Target, a single-stranded DNA-binding protein: MYQKRQKVNIGDTRFIYQTNFSGDPARDRFGSDKRRVNVVIPTFEQAQQMMDMGINVKQTKPNPNYTYEEPFVPTFYVPVTVNMDSKWPPHVYWITLQGKRLLCTPETIGQLDFIRVKNVCCQANLVEKRNAPGEFTLYADVMYVEQDEDADPYAERYTRRNAAPDADMAEPNDPNDMPF

Starting design, a 72-residue minibinder: DELRRRTLYRSYQKILKFAKDDLENAYHGVYAKAKREGLTPGETQEELAAAKRTYLAAAEAARQRYLRLLRQ

Modelled complex:
């Protein structure tokens, strides 16, 4: 049954993998020109609730070529499409280092691919997949992207916190993710 | 209503898959630790058994959660 859009709120959280606010096929493993980002689901409880709603929650996979010192712990995430060409486009706010709240336009939103992100809060609409009743994709409705200060350019190189290599890639795009 | 039940069943199956993946990852970790630290076969078996108990508890919790949701 199609209802008027259900919504989920995800955040405070972060992105995982390379973002594609630009809709640039070069930033997508499979060459998609969709503006799409992967949003981490902060808790397993929320991930379960989202799966109960029919949302395709994904998990990171271990790198098969790496031997982990500790057991691999997956991160749960969900792709969120940012359709700037919609009649009712999402409100995506860039919270700058100066604390200003800038509403992104189709012309400016791609700049978010090139900032360090401190925090993400996302409200997304559930949109039913065309050929999969009860399965939903997420389209951004409101998103706040808070910029972080640039780290010392060498600090990440010498910081070895809790890192184990994840699998390098988001799962492939699902052709049923495009209900429009 | 049938669609809701199917969706909940798919969700339950996915939660079970995540728990199984966690068990597999835990097993790989146990064998890596055994090689690195020279664990005896008995010590290795104890750690494998502990990982299996965690999985069984997670699977049972997932099942009970699913049954509760069906009753709503």
């Amino acid at each position: 049954m199609y209802q008027k859009r259900q919504k989920v709120n995800i955040g405070d959280t972060r992105f995982i993998y390379q973002t594609n606010f630009s809709g640039d096929p070069a930033r997508d493993r499979f060459g998609s020109d969709k503006r799409r980002v992967n949003v981490v689901i902060p808790t397993f409880e929320q991930a379960q609730q989202m799966m109960d709603m029919g949302i395709n929650v994904k998990q990171t996979k271990p790198n098969p070529n790496y031997t982990y010192e500790e057991p691999f712990v997956p991160t749960f995430y969900v792709p969120v499409t940012v359709n700037m060409d919609s009649k009712w486009p999402p409100h995506v706010y860039w919270i700058t280092l100066q604390g200003k709240r800038l509403l992104c336009t189709p012309e400016t939103i791609g700049q978010l691919d090139f900032i360090r992100v401190k925090n993400v809060c996302c409200q997304a609409n559930l949109v039913e997949k065309r050929n999969a009743p009860g399965e939903f994709t997420l389209y951004a409705d409101v998103m706040y992207v808070e910029q972080d200060e640039d780290a010392d350019p060498y600090a990440e190189r010498y910081t070895r916190r809790n890192a184990a290599p994840d699998a390098d890639m988001a799962e492939p795009n699902d052709p049923n993710d495009m209900p429009f | 209503d049938e669609l809701r039940r199917r969706t909940l069943y798919r969700s339950y199956q996915k939660i079970l898959k995540f728990a199984k993946d966690d068990l597999e990852n835990a097993y790989h970790g146990v064998y890596a630790k055994a090689k690195r630290e020279g664990l005896t076969p008995g010590e290795t078996q104890e750690e494998l058994a502990a990982a299996k108990r965690t999985y069984l508890a997670a699977a049972e919790a997932a099942r009970q959660r699913y049954l509760r949701l069906l009753r709503q």

The site combines a helical patch of the target, formed by Gln48, Met51 and Asp52, with the surrounding loops. The binder's first helix lies across it: Leu8, Ser11, Lys14, Ile15 and Phe18 cover the patch, joined by Arg65 from the second helix. Lys14 also hydrogen-bonds to target Asn56 and the backbone of Val57, while Phe18 rests against target Gln59 and Phe76. Farther out, binder Asp21 hydrogen-bonds to target Gln59, and binder Leu3 and Asn25 reach loops at either end of the site.

All structures and effects on binding described here are computed, and are presumably reasonable estimates rather than measurements.

## Variant 1: position 25

With the starting design as the baseline, the first mutation is asparagine 25 to aspartate. Asn25 lies against target Phe72. The predicted effect is strongly negative, and no reliable binding pose remains. The two side chains are nearly the same size, so the likely cost is a negative charge beside an aromatic ring, in a loop that already carries target Glu69 and Glu70.

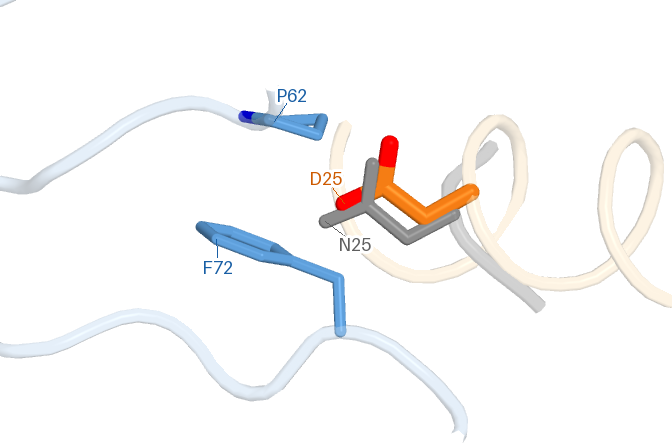
Asparagine 25 to aspartate beside target Pro62 and Phe72, with the old side chain gray, the new one orange and target residues blue. These views use one predicted model apiece and draw its polar contacts as dashes; the discussion ignores those that don't recur across predictions.

## Variant 2: position 65

Arginine 65 to leucine replaces a residue that leans on target Gln48 and forms a salt bridge with Asp52. The mutation has a large negative predicted effect, leaving the binder's placement uncertain. Leucine is shorter and uncharged, and loss of the salt bridge is the probable cause.

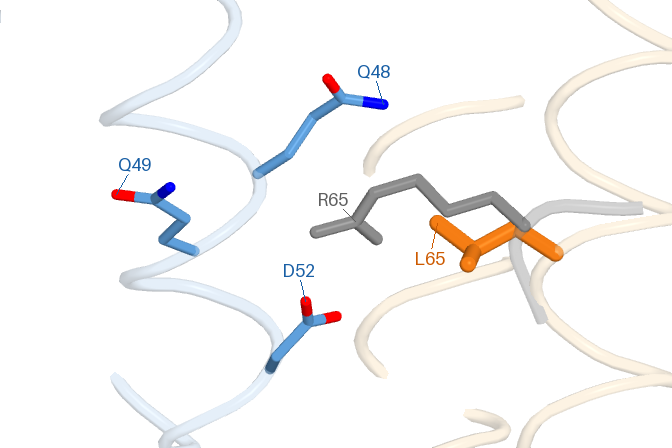
Arginine 65 to leucine, overlaid on the baseline pose, with target Gln48, Gln49 and Asp52.

## Variant 3: positions 11 and 15

Serine 11 to threonine is combined with isoleucine 15 to tryptophan. Ser11 touches target Met51 and hydrogen-bonds to the side chain and backbone of Asp52; Ile15 sits against target Gln48 and Met51. Together their predicted effect is strongly negative, with no well-defined pose. Added bulk may crowd this close-fitting region, although neither mutation can be singled out.

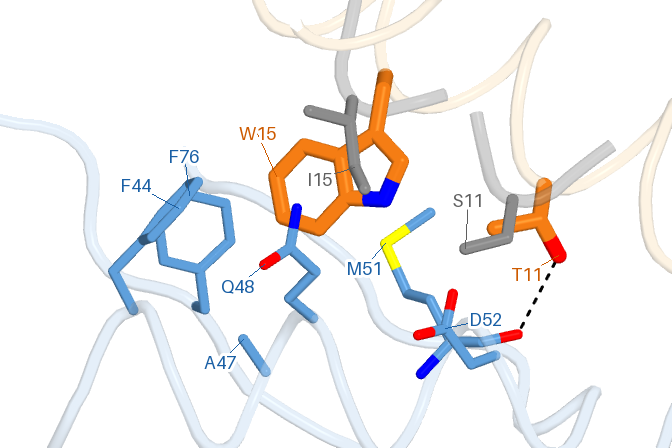
Isoleucine 15 to tryptophan and serine 11 to threonine, near target Phe44, Gln48, Met51, Asp52 and Phe76.

## Variant 4: position 17

Lysine 17 to glutamate reverses the charge of a first-helix residue that only grazes target Gln59. The predicted effect is negative and large, and the binder cannot be placed reliably. So slight a contact does not explain the result.

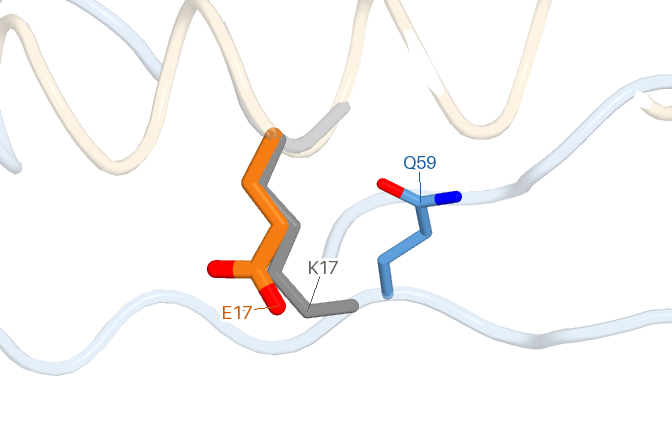
Lysine 17 to glutamate, with target Gln59.

## Variant 5: positions 5 and 7

Arginine 5 to glutamate and threonine 7 to valine both fall early in the first helix. Arg5 has no lasting target contact, and Thr7 brushes target Met51 through Gly54, as well as Gly134. The predicted effect is positive, and both mutations enter the baseline. Val7 now packs against Gly134, while Glu5 remains unengaged. Exchanging a hydroxyl for a methyl plausibly improves the fit, but the charge change at position 5 may also contribute.

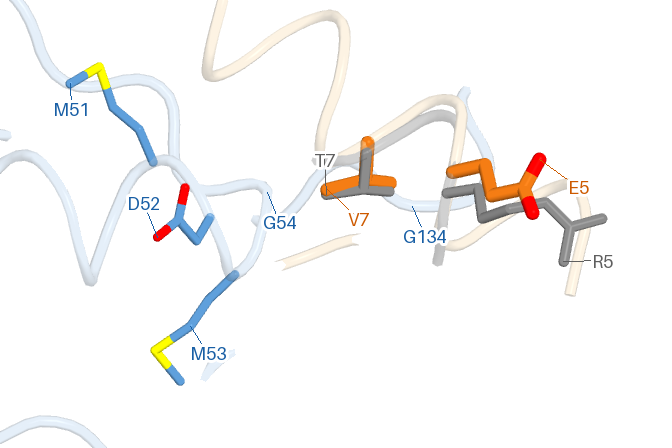
Threonine 7 to valine and arginine 5 to glutamate, with target Met51 through Gly54 and Gly134.

## Variant 6: position 7

Valine 7 to serine alters the side chain now resting on target Gly134. A strongly negative predicted effect follows, with no dependable pose, so valine stays. Serine is smaller and more polar than valine or threonine, which suggests that nonpolar bulk matters here.

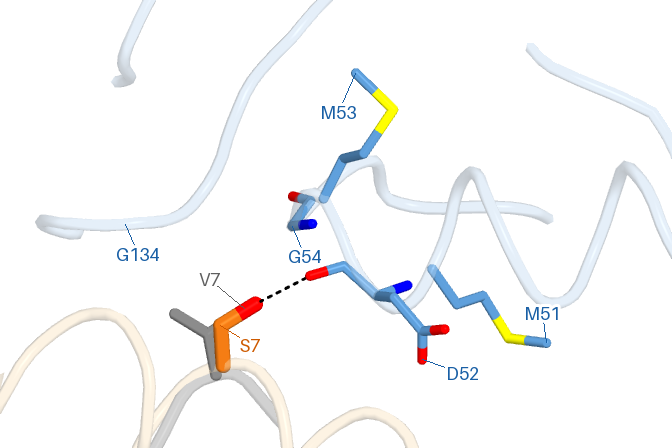
Valine 7 to serine, with target Met51 through Gly54 and Gly134.

## Variant 7: position 29

Glycine 29 to tyrosine adds a side chain late in the first helix, where the glycine scarcely reaches target Pro71. The predicted effect is strongly positive, and this variant becomes the baseline. Tyr29 lies against target Glu70 and Pro71, and binder Asn25 gains a contact with target Pro62. Aromatic rings pack well on proline, and the added surface probably steadies this end of the helix on the loop.

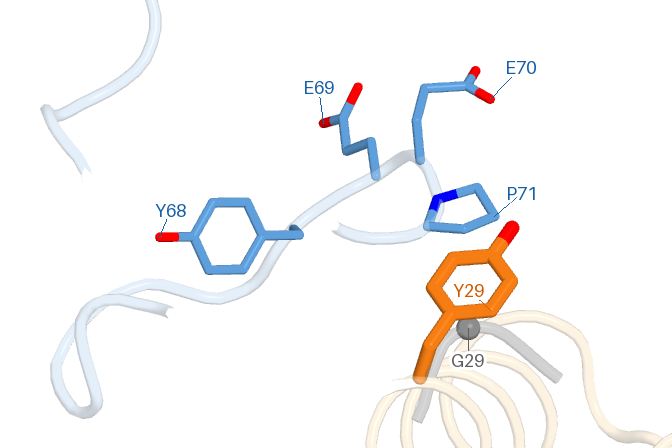
Glycine 29 to tyrosine, with target Tyr68, Glu69, Glu70 and Pro71.

## Variant 8: positions 22 and 65

Aspartate 22 to glycine accompanies arginine 65 to tyrosine. Asp22 lightly touches target Pro74, and Arg65 engages target Gln48 and Asp52. For this pair the predicted effect is negative. Tyr65 packs against target Gln48 and Gln49 without the salt bridge, and Gly22 skims target Gln59.

The binder also shifts. Its Phe18 gains target Phe44, Val57 and Lys58, but its Leu3, Val7 and Leu8 lose their packing on target Pro133, Gly134 and Asp52, respectively. The missing salt bridge, a helix loosened by glycine, or both could be responsible.

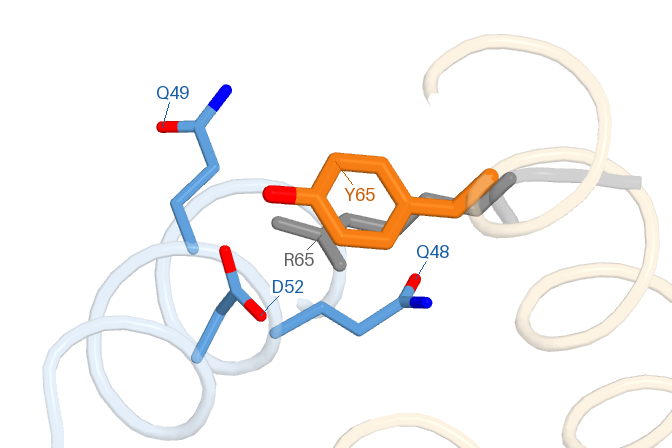
Arginine 65 to tyrosine, with the baseline binder overlaid on the new pose, near target Gln48, Gln49 and Asp52.

## Variant 9: position 3

Leucine 3 to methionine changes the residue lying on target Pro133. The predicted effect is neutral, and the baseline keeps leucine. Met3 makes the same contact, as might be expected of a similarly sized nonpolar side chain.

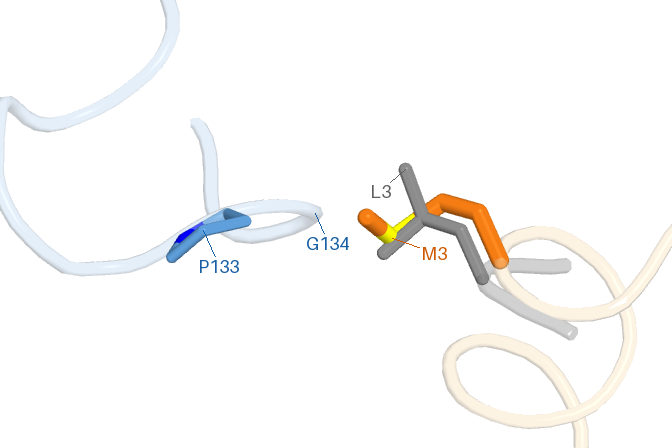
Leucine 3 to methionine, with target Pro133 and Gly134.

## Variant 10: positions 11 and 66

This variant joins serine 11 to alanine with tyrosine 66 to histidine. Ser11 contacts target Met51 and hydrogen-bonds to Asp52, whereas Tyr66, on the second helix, has no regular target partner. The predicted effect is negligible, and neither mutation is kept. Ala11 retains only the Met51 contact. Unless His66 compensates, the serine's hydrogen bonds appear dispensable.

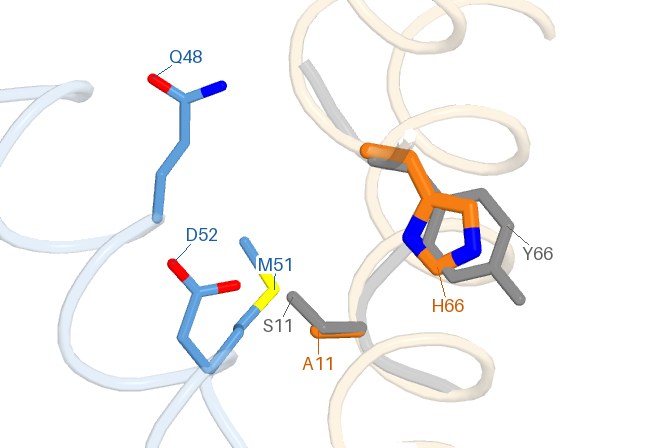
Serine 11 to alanine and tyrosine 66 to histidine, with target Gln48, Met51 and Asp52.

## Variant 11: position 20

Lysine 20 to glycine removes a first-helix side chain that makes no consistent contact with the target. Predicted binding is essentially unchanged, and the baseline stands. Gly20 makes none either, and the helix seems to tolerate flexibility here.

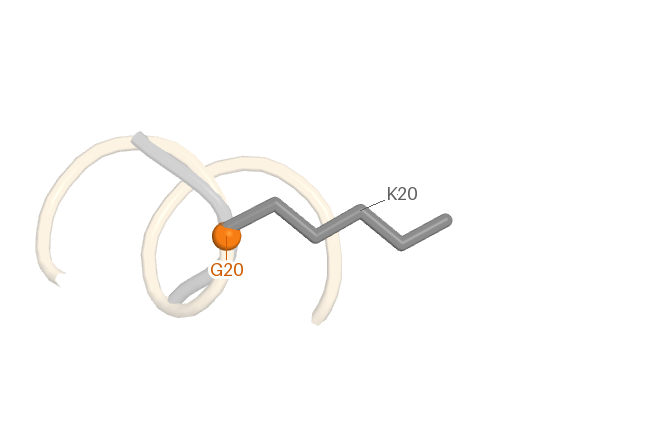
Lysine 20 to glycine, with no target residue near enough to show.

## Variant 12: position 52

Lysine 52 to tyrosine falls in the binder's second helix, away from the interface. Its predicted effect is negative. Tyr52 also lacks a stable target contact, so the interface offers no explanation.

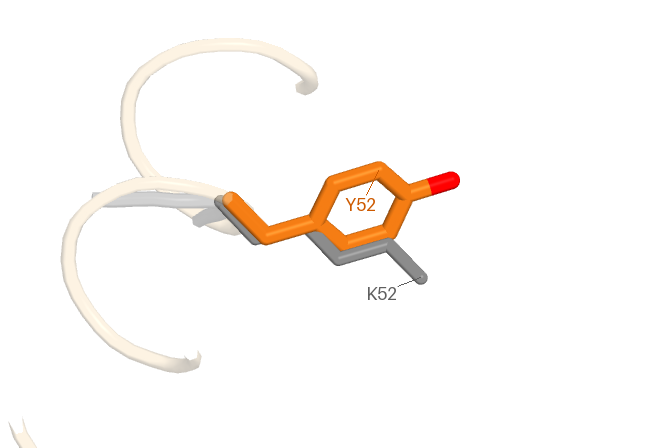
Binder lysine 52 to tyrosine, with no target residue in range.

## Variant 13: positions 29 and 65

Tyrosine 29 to arginine is paired with arginine 65 to tryptophan. Tyr29 covers target Glu70 and Pro71, while Arg65 meets target Gln48 and Asp52. The predicted effect is strongly negative, and the pose becomes uncertain. The pair removes both the ring on Pro71 and the charge beside Asp52, and either loss could account for the outcome.

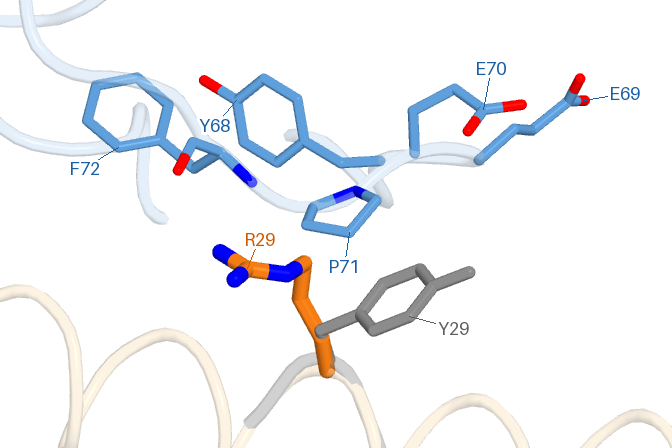
Tyrosine 29 to arginine, overlaid on the baseline pose, with target Tyr68 through Phe72.

## Variant 14: positions 10 and 25

The mutations are arginine 10 to lysine and asparagine 25 to isoleucine. Arg10 packs against target Glu135 and forms a salt bridge with it; Asn25 touches target Pro62 and Phe72. Here the predicted effect is negative. Lys10 keeps the salt bridge but loses the packing, and Ile25 keeps the asparagine's partners. Arginine's broad, flat head or asparagine's neutral amide may fit better, but their contributions cannot be separated.

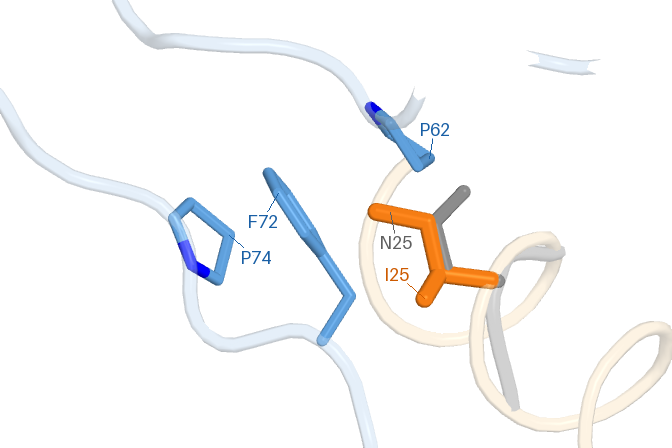
Asparagine 25 to isoleucine, with target Pro62, Phe72 and Pro74.

## Variant 15: positions 29 and 65

Tyrosine 29 to threonine shortens the side chain on target Glu70 and Pro71, and arginine 65 to valine shortens the one on target Gln48 and Asp52. The result is a large negative predicted effect, without a credible pose. Both replacements may be too short to reach these partners, and their branching near the backbone is also less suited to a helix. The share of each is unknown.

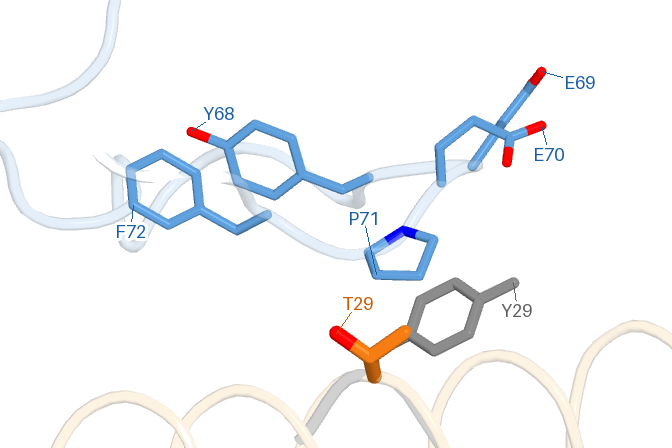
Tyrosine 29 to threonine, overlaid on the baseline pose, with target Tyr68 through Phe72.

## Variant 16: positions 9 and 54

Tyrosine 9 to phenylalanine and threonine 54 to glutamine affect one residue on each binder helix, neither in sustained contact with the target. There is no appreciable predicted effect, and the baseline is retained. The new side chains also stay clear of the target, which probably explains the tolerance.

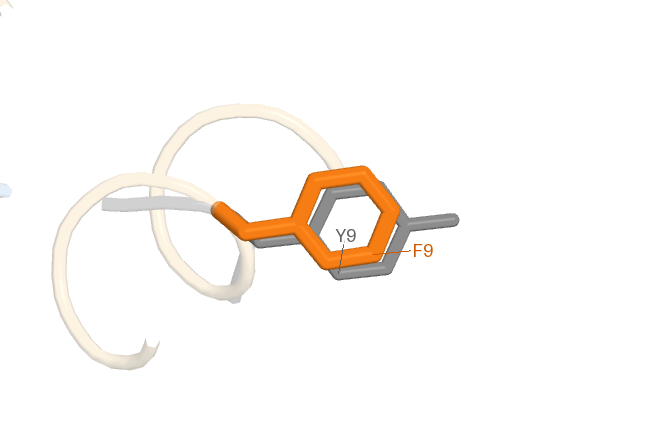
Tyrosine 9 to phenylalanine, with no target residue close enough to appear.

## Variant 17: position 11

Serine 11 to tyrosine places a ring where the serine meets target Met51 and Asp52. The predicted effect is strongly negative, and no settled pose emerges. Because alanine appears tolerated without the hydrogen bonds, crowding against the target helix is the likelier cause.

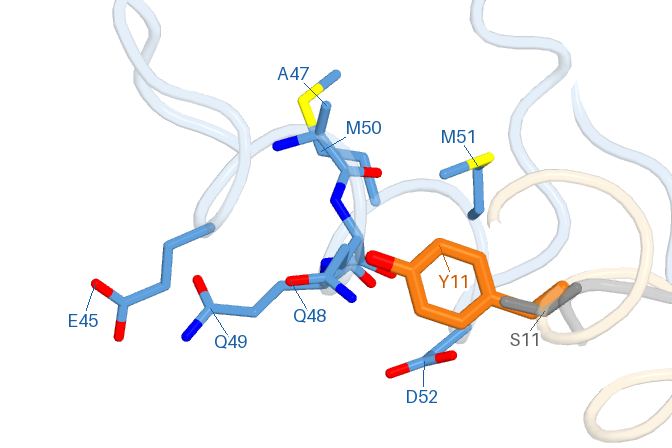
Serine 11 to tyrosine, overlaid on the baseline pose, with target Glu45 and Ala47 through Asp52.

## Variant 18: position 3

Leucine 3 to alanine trims the side chain that touches target Pro133. The predicted effect is neutral, and the mutation is not carried forward. Ala3 has no persistent target contact, suggesting that packing at this edge contributes little.

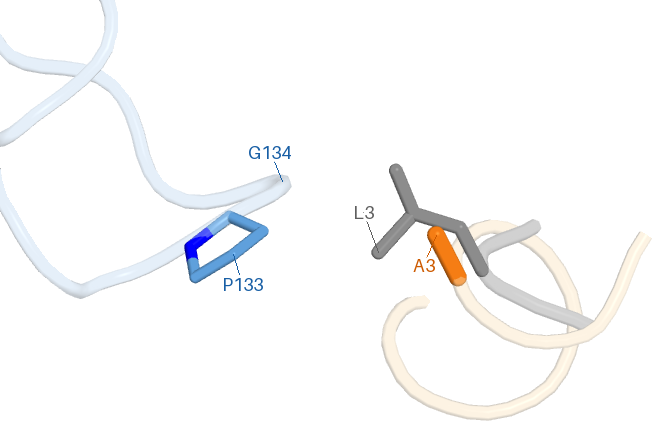
Leucine 3 to alanine, with target Pro133 and Gly134.

## Final design

The best design overall is variant 7, which carries arginine 5 to glutamate, threonine 7 to valine and glycine 29 to tyrosine. Relative to the start, their combined predicted effect is strongly positive, and the modelled interface is well defined.

Final sequence: DELRERVLYRSYQKILKFAKDDLENAYHYVYAKAKREGLTPGETQEELAAAKRTYLAAAEAARQRYLRLLRQ

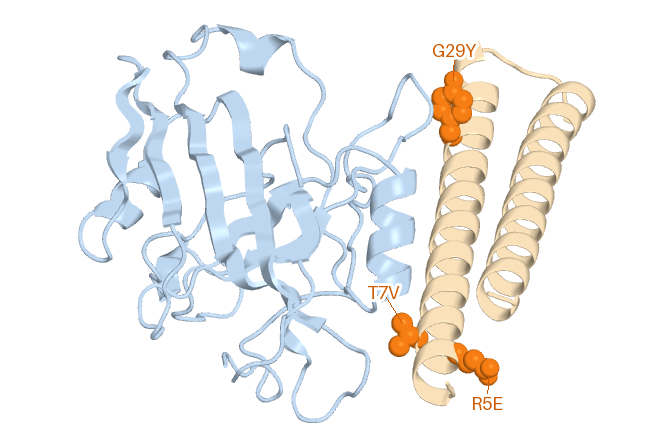
The final complex, with the target pale blue, the binder pale orange and side chains that differ from the start as orange spheres.

## What the target wants from a binder

The predictions favor a helix that crosses target Met51 and Asp52 and engages the loops on both sides. At one end, binder position 7 suits a compact nonpolar residue such as valine, against target Gly134. At the other, tyrosine at position 29 covers target Glu70 and Pro71. Between them, position 11 needs a small side chain, either serine or apparently alanine. Binder Lys14, Ile15, Phe18 and Asp21 supply central packing and hydrogen bonds, with Asp21 also pairing with target Lys61, although none is tested alone.

Arginine is favored at binder position 65, opposite target Asp52, since every variant replacing it has a negative predicted effect. Arg10, opposite target Glu135, and Asn25, against target Pro62 and Phe72, are also worth retaining, though the evidence for Arg10 comes only from a paired mutation.

The predictions disfavor a bulky residue at binder position 11, serine at 7, aspartate at 25 and, for reasons the contacts do not reveal, glutamate at 17 and tyrosine at 52. Positions 3, 9, 20, 54 and 66 appear to tolerate the substitutions tried.